# Nanobody design against UPF0102 protein GX907_04390

The target was UPF0102 protein GX907_04390, from a Clostridiaceae bacterium.

Target sequence: MSDGELSKRELGRYIEDQAIEILNQRGYILIQRNWWLRSYGEIDIIMAKDQVVCFVEVRGRRMATCTDIYGGAAASLSAEKRRRLRNLATVWLRRNRPDATAELLAFAAEHDSSGRIVNWELIPIM

Starting nanobody, numbered sequentially along the chain: QVQLVESGGGLVQPGRSLRLSCAASGYSISTKIMAWYRQAPGKQRELVASISDDGTTGYADSVKGRFTISRDNGKNTVYLQMNSLKPEDTAVYYCNVLGSPYWGQGTQVTVSS

A model of the two together, with the target as the first chain:
Amino acid sequence: MSDGELSKRELGRYIEDQAIEILNQRGYILIQRNWWLRSYGEIDIIMAKDQVVCFVEVRGRRMATCTDIYGGAAASLSAEKRRRLRNLATVWLRRNRPDATAELLAFAAEHDSSGRIVNWELIPIM
Amino acid sequence: QVQLVESGGGLVQPGRSLRLSCAASGYSISTKIMAWYRQAPGKQRELVASISDDGTTGYADSVKGRFTISRDNGKNTVYLQMNSLKPEDTAVYYCNVLGSPYWGQGTQVTVSS
Repeated sequence: MSDGELSKRELGRYIEDQAIEILNQRGYILIQRNWWLRSYGEIDIIMAKDQVVCFVEVRGRRMATCTDIYGGAAASLSAEKRRRLRNLATVWLRRNRPDATAELLAFAAEHDSSGRIVNWELIPIM
Repeated sequence: QVQLVESGGGLVQPGRSLRLSCAASGYSISTKIMAWYRQAPGKQRELVASISDDGTTGYADSVKGRFTISRDNGKNTVYLQMNSLKPEDTAVYYCNVLGSPYWGQGTQVTVSS
């Protein structure tokens, strides 16, 4: 493992690991991660809180050191990405829990240069 | 029709261990996401641990490091190893397919001096 520098994939995984721990402290339990369905795409994180299944898309953005002129990582997902996430969630639910209550959520994270999350927000995906 | 039968509960002193079992019949658990829940007197049922068909496990923060969920697909059985038990773990424990509204009788765990 290379000390001091993370690849894009390693950084993405590190941000996801932190998101899972943050949500776990808030009563969510990890169910699956990186659930992939050929021809449809991938769901980053699937968690549960009580009887509700939560499909979580993790979005990370590095904070600017001098300015924050582009806003935070809370920016809306594209309509295409939202549609793909809804489709993937529907397939997962049909396969695993057709009667479950479900939510689609974005975990919007701002991180420092080392990938540590410094701010975050959990936003319903509409 | 799914039938899930929990067993292995009992009365134990704090700091001791118990292993719960959940025997399934009516279908195979190998493709299912299985979970343990618990309900203490006067409280709502809460999710404690899960194990997915791909082997991913998850735990409530209150039991992480002390409880281990596992599965034996050949025996169609799910387990919950509970170590370092505390009085706060006192509850009826239920096994279920994640998100299913159908519950068995559960197994009582009582941690008391």

All structures and binding outcomes described here came from computation, and none was measured.

## CDR2 and the target's strand

Step 1 tried D53V in the binder's CDR2, and there was reason to expect weaker binding than with the starting design. D53 had made a hydrogen bond to target Q32, a strand residue whose amide suits a polar partner. Valine cannot make that bond and found no lasting contact of its own. Binder S52 also lost its packing against Q32, so the mutation probably loosened the loop at two points.

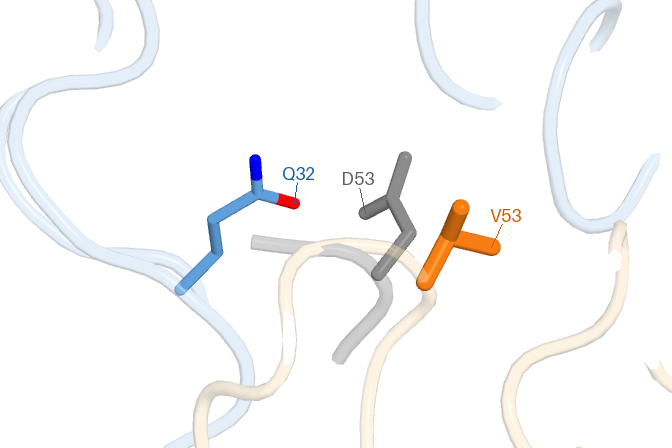
D53V beside target Q32, with the old side chain in gray, the new one in orange and the target in blue. Dashes in these pictures mark polar contacts in a single prediction; the description keeps to bonds found in a majority of the models.

With S50K+V97P in step 2, the predicted affinity fell sharply from that of the starting design, still the running best. S50, in CDR2, had hydrogen-bonded to the backbone of target L30, while V97, in CDR3, only grazed target R97. The variant could not be placed reliably on the target. A long lysine may not fit where serine reached the backbone, and proline may have distorted CDR3, but the two effects could not be separated.

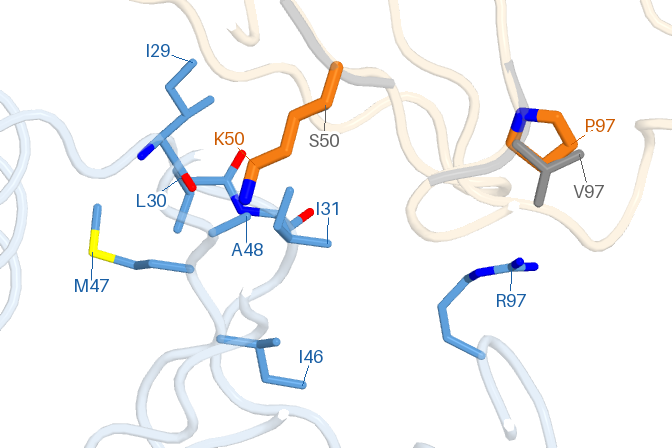
S50K+V97P laid onto the earlier pose, near target I29, L30, I31 and R97.

Modelled binding after step 3, S52W+Y59N, was much weaker. Both positions are in CDR2: S52 had rested against target Q32, and the backbone of Y59 had hydrogen-bonded to target N24. No convincing complex emerged. A backbone bond does not strictly require tyrosine, so the bulky tryptophan is a tempting suspect, though either mutation could have contributed.

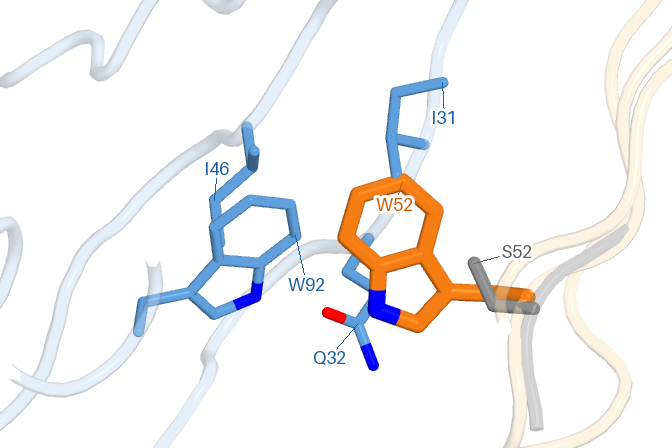
S52W laid onto the earlier pose, near target I31, Q32 and W92.

Step 4 made S52N alone, which was expected to weaken binding greatly. The asparagine traded serine's packing against target Q32 for a hydrogen bond to the backbone of target I31, and binder L98 picked up a contact with target A48. However, binder D53 lost its bond to Q32. Even a modestly larger residue at 52 seemed to unsettle its neighbor, at a cost the new contacts did not repay.

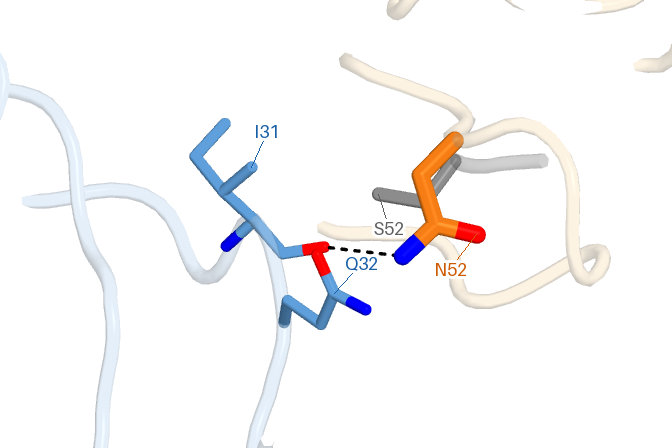
S52N with target I31 and Q32.

## CDR1 and the rim of the interface

With I33L in step 5, the computed affinity dropped steeply. This CDR1 residue lay against I31 on the target's strand and W92 and N96 on a helix, a largely hydrophobic patch. Leucine touched the same three residues, so the contacts do not explain the loss. Isoleucine branches closer to the backbone, and that shape may matter here.

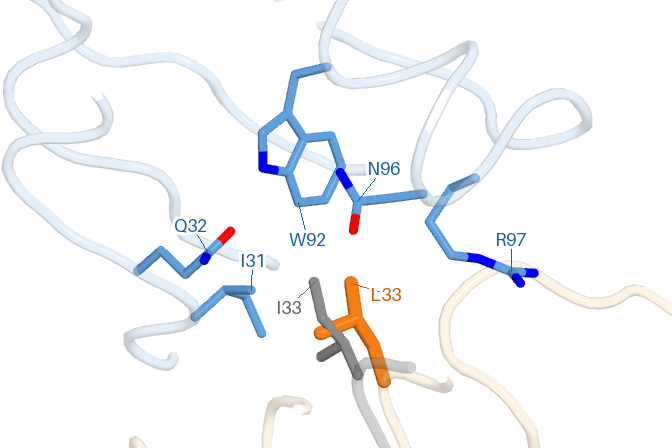
I33L among target I31, W92 and N96.

Binding after step 6, G58T+S100W, was predicted to be far weaker. G58, in CDR2, had only brushed target I29 and L30, and S100, in CDR3, was similarly peripheral to target R97. Both mutations added bulk, and the resulting pose was uncertain. A light contact need not mean spare room, although which position objected is unknown.

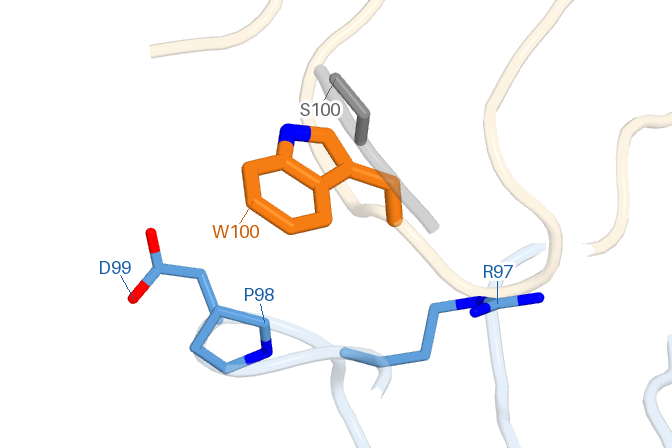
S100W near target R97, P98 and D99.

Step 7 tested D54T in CDR2, and there was reason to expect much weaker binding. D54 had made only marginal contact with target Q32, yet the threonine variant had no dependable placement. The contacts offer little explanation. Aspartate often stabilizes tight turns, so it may have been shaping the loop.

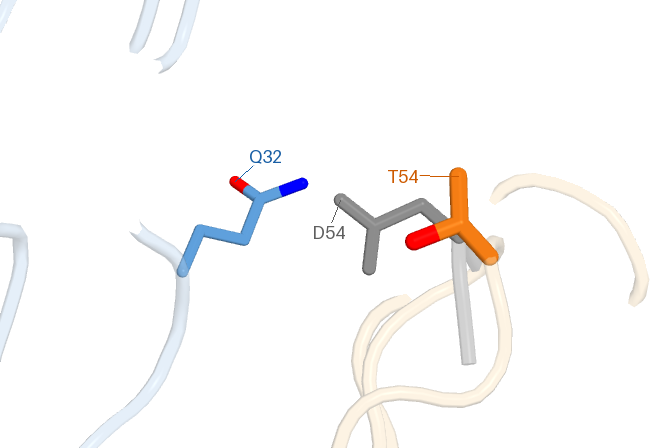
D54T laid onto the earlier pose, beside target Q32.

With D54M in step 8, the predicted affinity also fell a long way. Methionine offered a longer, hydrophobic reach where aspartate had skimmed target Q32, but the complex was again poorly defined. Two quite different replacements faring alike suggested that the aspartate itself mattered, through its charge or its effect on the loop.

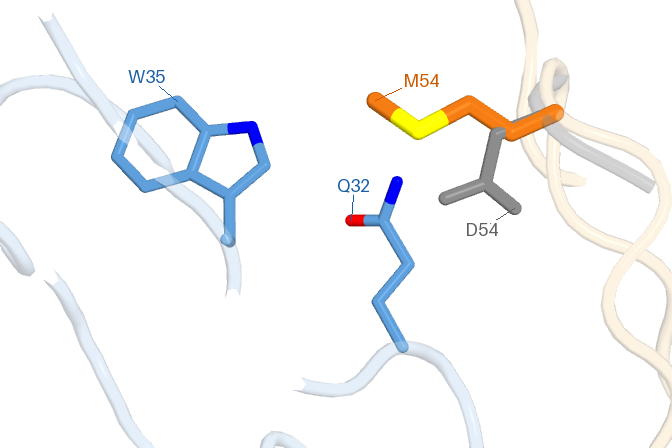
D54M laid onto the earlier pose, near target Q32 and W35.

## Binder positions 52 and 99

Computed binding after step 9, S52L+G99P, was much weaker, leaving the starting design as the running best. S52 had sat against target Q32, and G99, in CDR3, lay at the fringe of target Q51 and R97. No trustworthy pose was found. Leucine fitted the pattern of trouble with larger residues at 52, while proline restricts a backbone that glycine leaves flexible. Either could have been responsible.

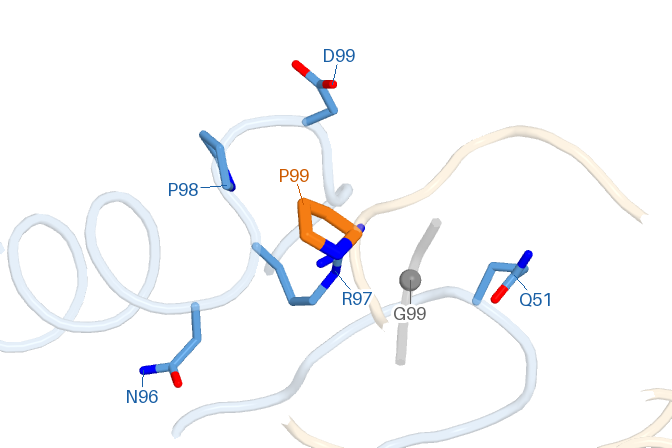
G99P laid onto the earlier pose, near target Q51 and R97.

Step 10 tried G99I, and there was reason to expect stronger binding. Where glycine had hardly reached the target, isoleucine settled against target Q51 and made a backbone hydrogen bond to target R97. The side chain plausibly filled open space beside these two loop residues, whose carbon stems offer a greasy surface despite their polar tips. G99I was carried forward in the new running best.

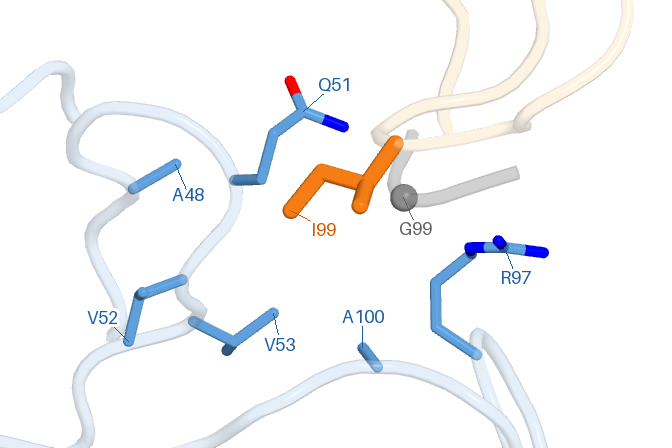
G99I with target Q51, V53 and R97.

With S52Y in step 11, the modelled affinity fell far below that of the running best. In that design, S52 both lay against target Q32 and hydrogen-bonded to the backbone of target I31. The tyrosine variant had no credible docked position. Tyrosine keeps a hydroxyl, but holds it at the end of a large ring, probably too far out to do serine's job.

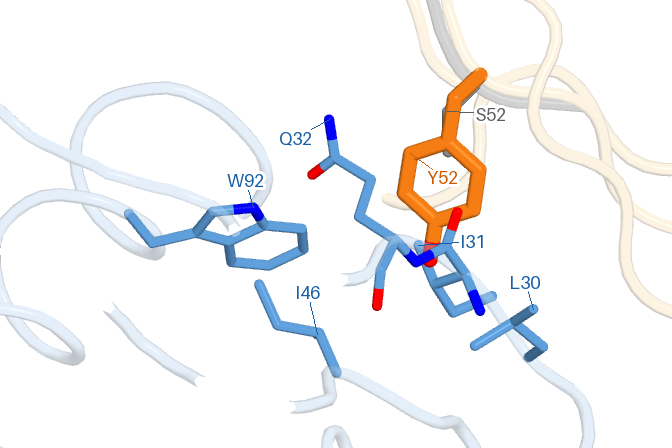
S52Y laid onto the earlier pose, near target I31, Q32 and W92.

Binding after step 12, S52K, was expected to be much weaker too. Serine's contacts with target I31 and Q32 gave way to an unresolved pose. Lysine is flexible and can donate hydrogen bonds, but it is long and charged. With aromatic, aliphatic, neutral polar and charged replacements all faring poorly, limited space was the simplest reading of this position.

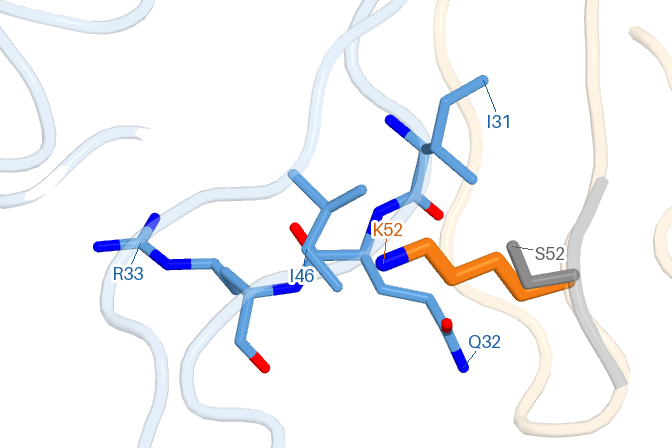
S52K laid onto the earlier pose, near target I31, Q32 and R33.

Step 13 combined T31S+I99L, which was predicted to strengthen binding. Binder position 31, in CDR1, made no persistent target contact as either threonine or serine. At 99, leucine kept the contact with target Q51 and exchanged the backbone bond to target R97 for packing against it. Binder D53 lost its bond to target Q32.

Leucine's branching may suit the space between Q51 and R97, but an indirect effect of T31S could not be excluded. Both mutations joined the running best.

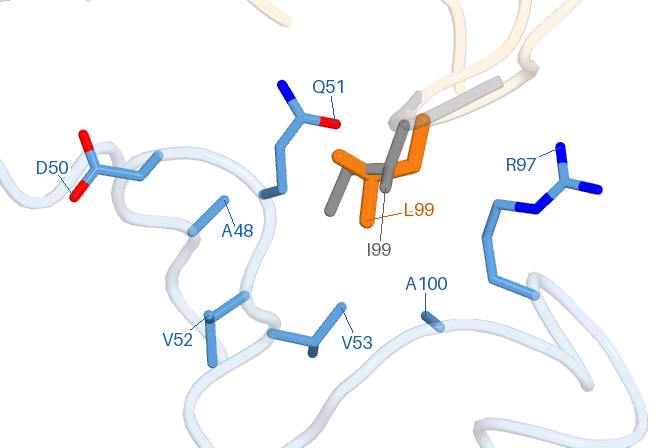
I99L with target Q51, V53 and R97.

## Around target I31 and Q32

With I33L+D54R in step 14, the computed affinity fell heavily. In the running best, I33 still lay against target I31, W92 and N96, and D54 now supplied a hydrogen bond to target Q32. The variant could not be positioned with any certainty. I33L had already been costly alone, and arginine reversed the charge at a position that had resisted other substitutions, so both may have hurt.

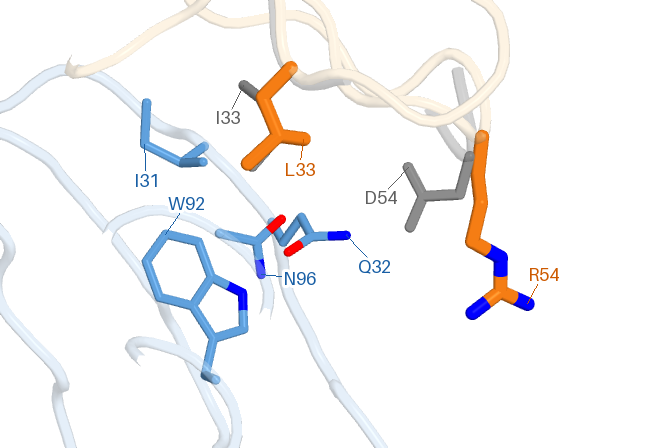
I33L+D54R laid onto the earlier pose, near target I31, Q32, W92 and N96.

Predicted binding after step 15, S52N+L98F, was weaker. In CDR3, phenylalanine kept leucine's contact with target I31 and its backbone bond to target R97, and extended onto target A48 and V53. N52 retained the bond to the backbone of I31 and hydrogen-bonded to target Q32 where serine had packed against it, while binder T56 lost touch with Q32.

Given the earlier result for S52N alone, the asparagine may have masked a useful ring at 98. L98F was not tested separately, and neither mutation was kept.

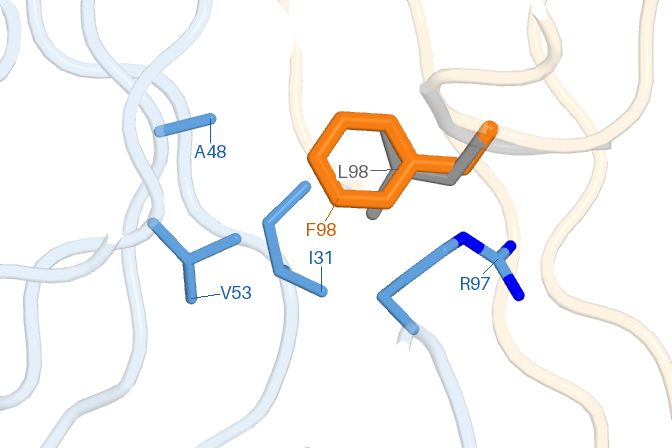
L98F with target I31, A48, V53 and R97.

Step 16 paired I33F+D53S, and there was reason to expect far weaker binding. F33 touched target I31, W92 and N96 as before and also reached target Q32. D53 had been only loosely associated with Q32 in the running best, and serine made no stable contact. Meanwhile, binder S52 lost its holds on both I31 and Q32, and binder T56 also parted from Q32. The ring may have crowded CDR2 away from the strand, or the loop may have needed its aspartate.

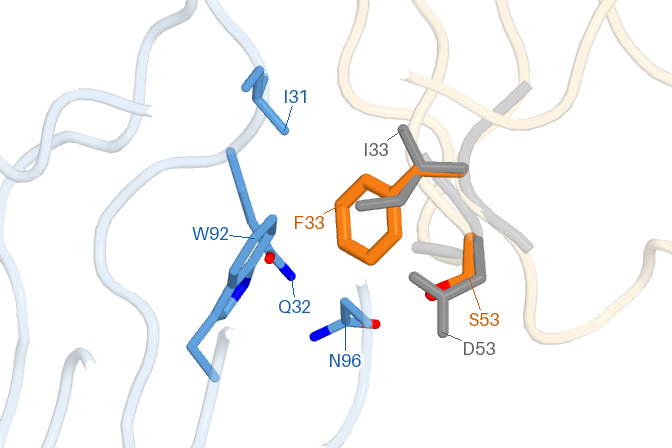
I33F+D53S with target I31, Q32, W92 and N96.

With T57P+L98Y in step 17, the predicted affinity rose. Position 57, in CDR2, only skirted target L30 before and after. Y98 gave up leucine's backbone bond to target R97 but spread across target I31, A48, V53 and W92, a hydrophobic surface well suited to an aromatic ring. Binder L99 gained contact with W92, binder P101 met R97, and binder D53 recovered its bond to target Q32.

In exchange, binder I33 left target N96, and binder S52 and D54 lost their hydrogen bonds to I31 and Q32, respectively. Broader CDR3 packing is a plausible source of the gain, though proline may also have helped by stiffening CDR2. Both mutations were kept.

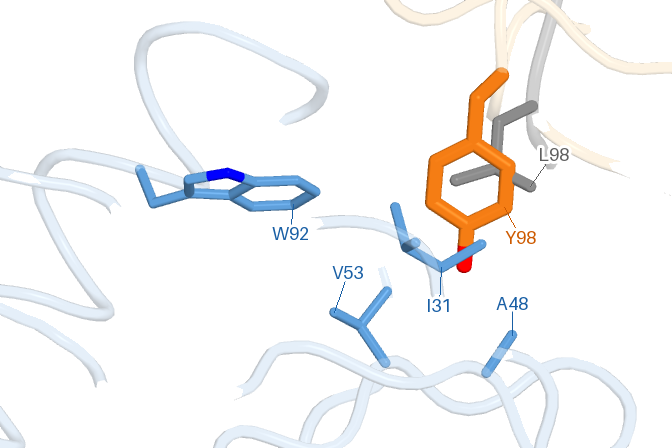
L98Y with target I31, A48, V53 and W92.

## The whole interface

That design was the best overall, carrying T31S+T57P+L98Y+G99L relative to the start. It was predicted to bind much more strongly than the starting nanobody, with a confidently modelled interface.

Final sequence: QVQLVESGGGLVQPGRSLRLSCAASGYSISSKIMAWYRQAPGKQRELVASISDDGTPGYADSVKGRFTISRDNGKNTVYLQMNSLKPEDTAVYYCNVYLSPYWGQGTQVTVSS

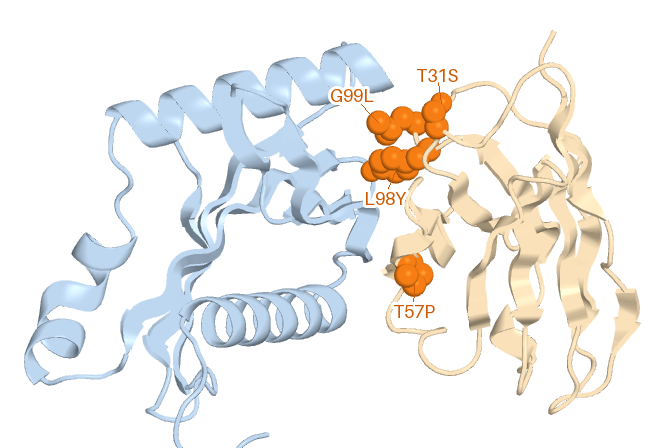
The final complex, with the target in pale blue, the binder in pale orange and the side chains that differ from the start as orange spheres.

The predictions favor a binder that covers the target's hydrophobic patch of I31, A48, V53 and W92. In CDR3, that meant tyrosine at 98, though it was only tested alongside P57, and a branched aliphatic residue at 99, where leucine ended up against target V53, W92 and R97. In CDR1, they favor keeping isoleucine at 33 against target I31 and W92, since even leucine was a poor substitute.

Along the target's strand, they favor small polar residues in CDR2: S50 bonding to the backbone of target L30, serine at 52, and aspartates at 53 and 54, which took turns bonding to target Q32. Binder L47 and A60 against target I29, T56 against target R33, and the backbone of Y59 at target N24 extended the interface. Framework K64 added a salt bridge to target E21 and a hydrogen bond to N24. Binder D61 remained near the like-charged E21, a possible repulsion that was never tested.

The predictions argue against enlarging binder position 52, replacing either CDR2 aspartate, or reshaping position 33. They also caution against choosing by added contacts alone, because several variants that gained one lost a neighboring hold on target Q32 and were expected to bind more weakly.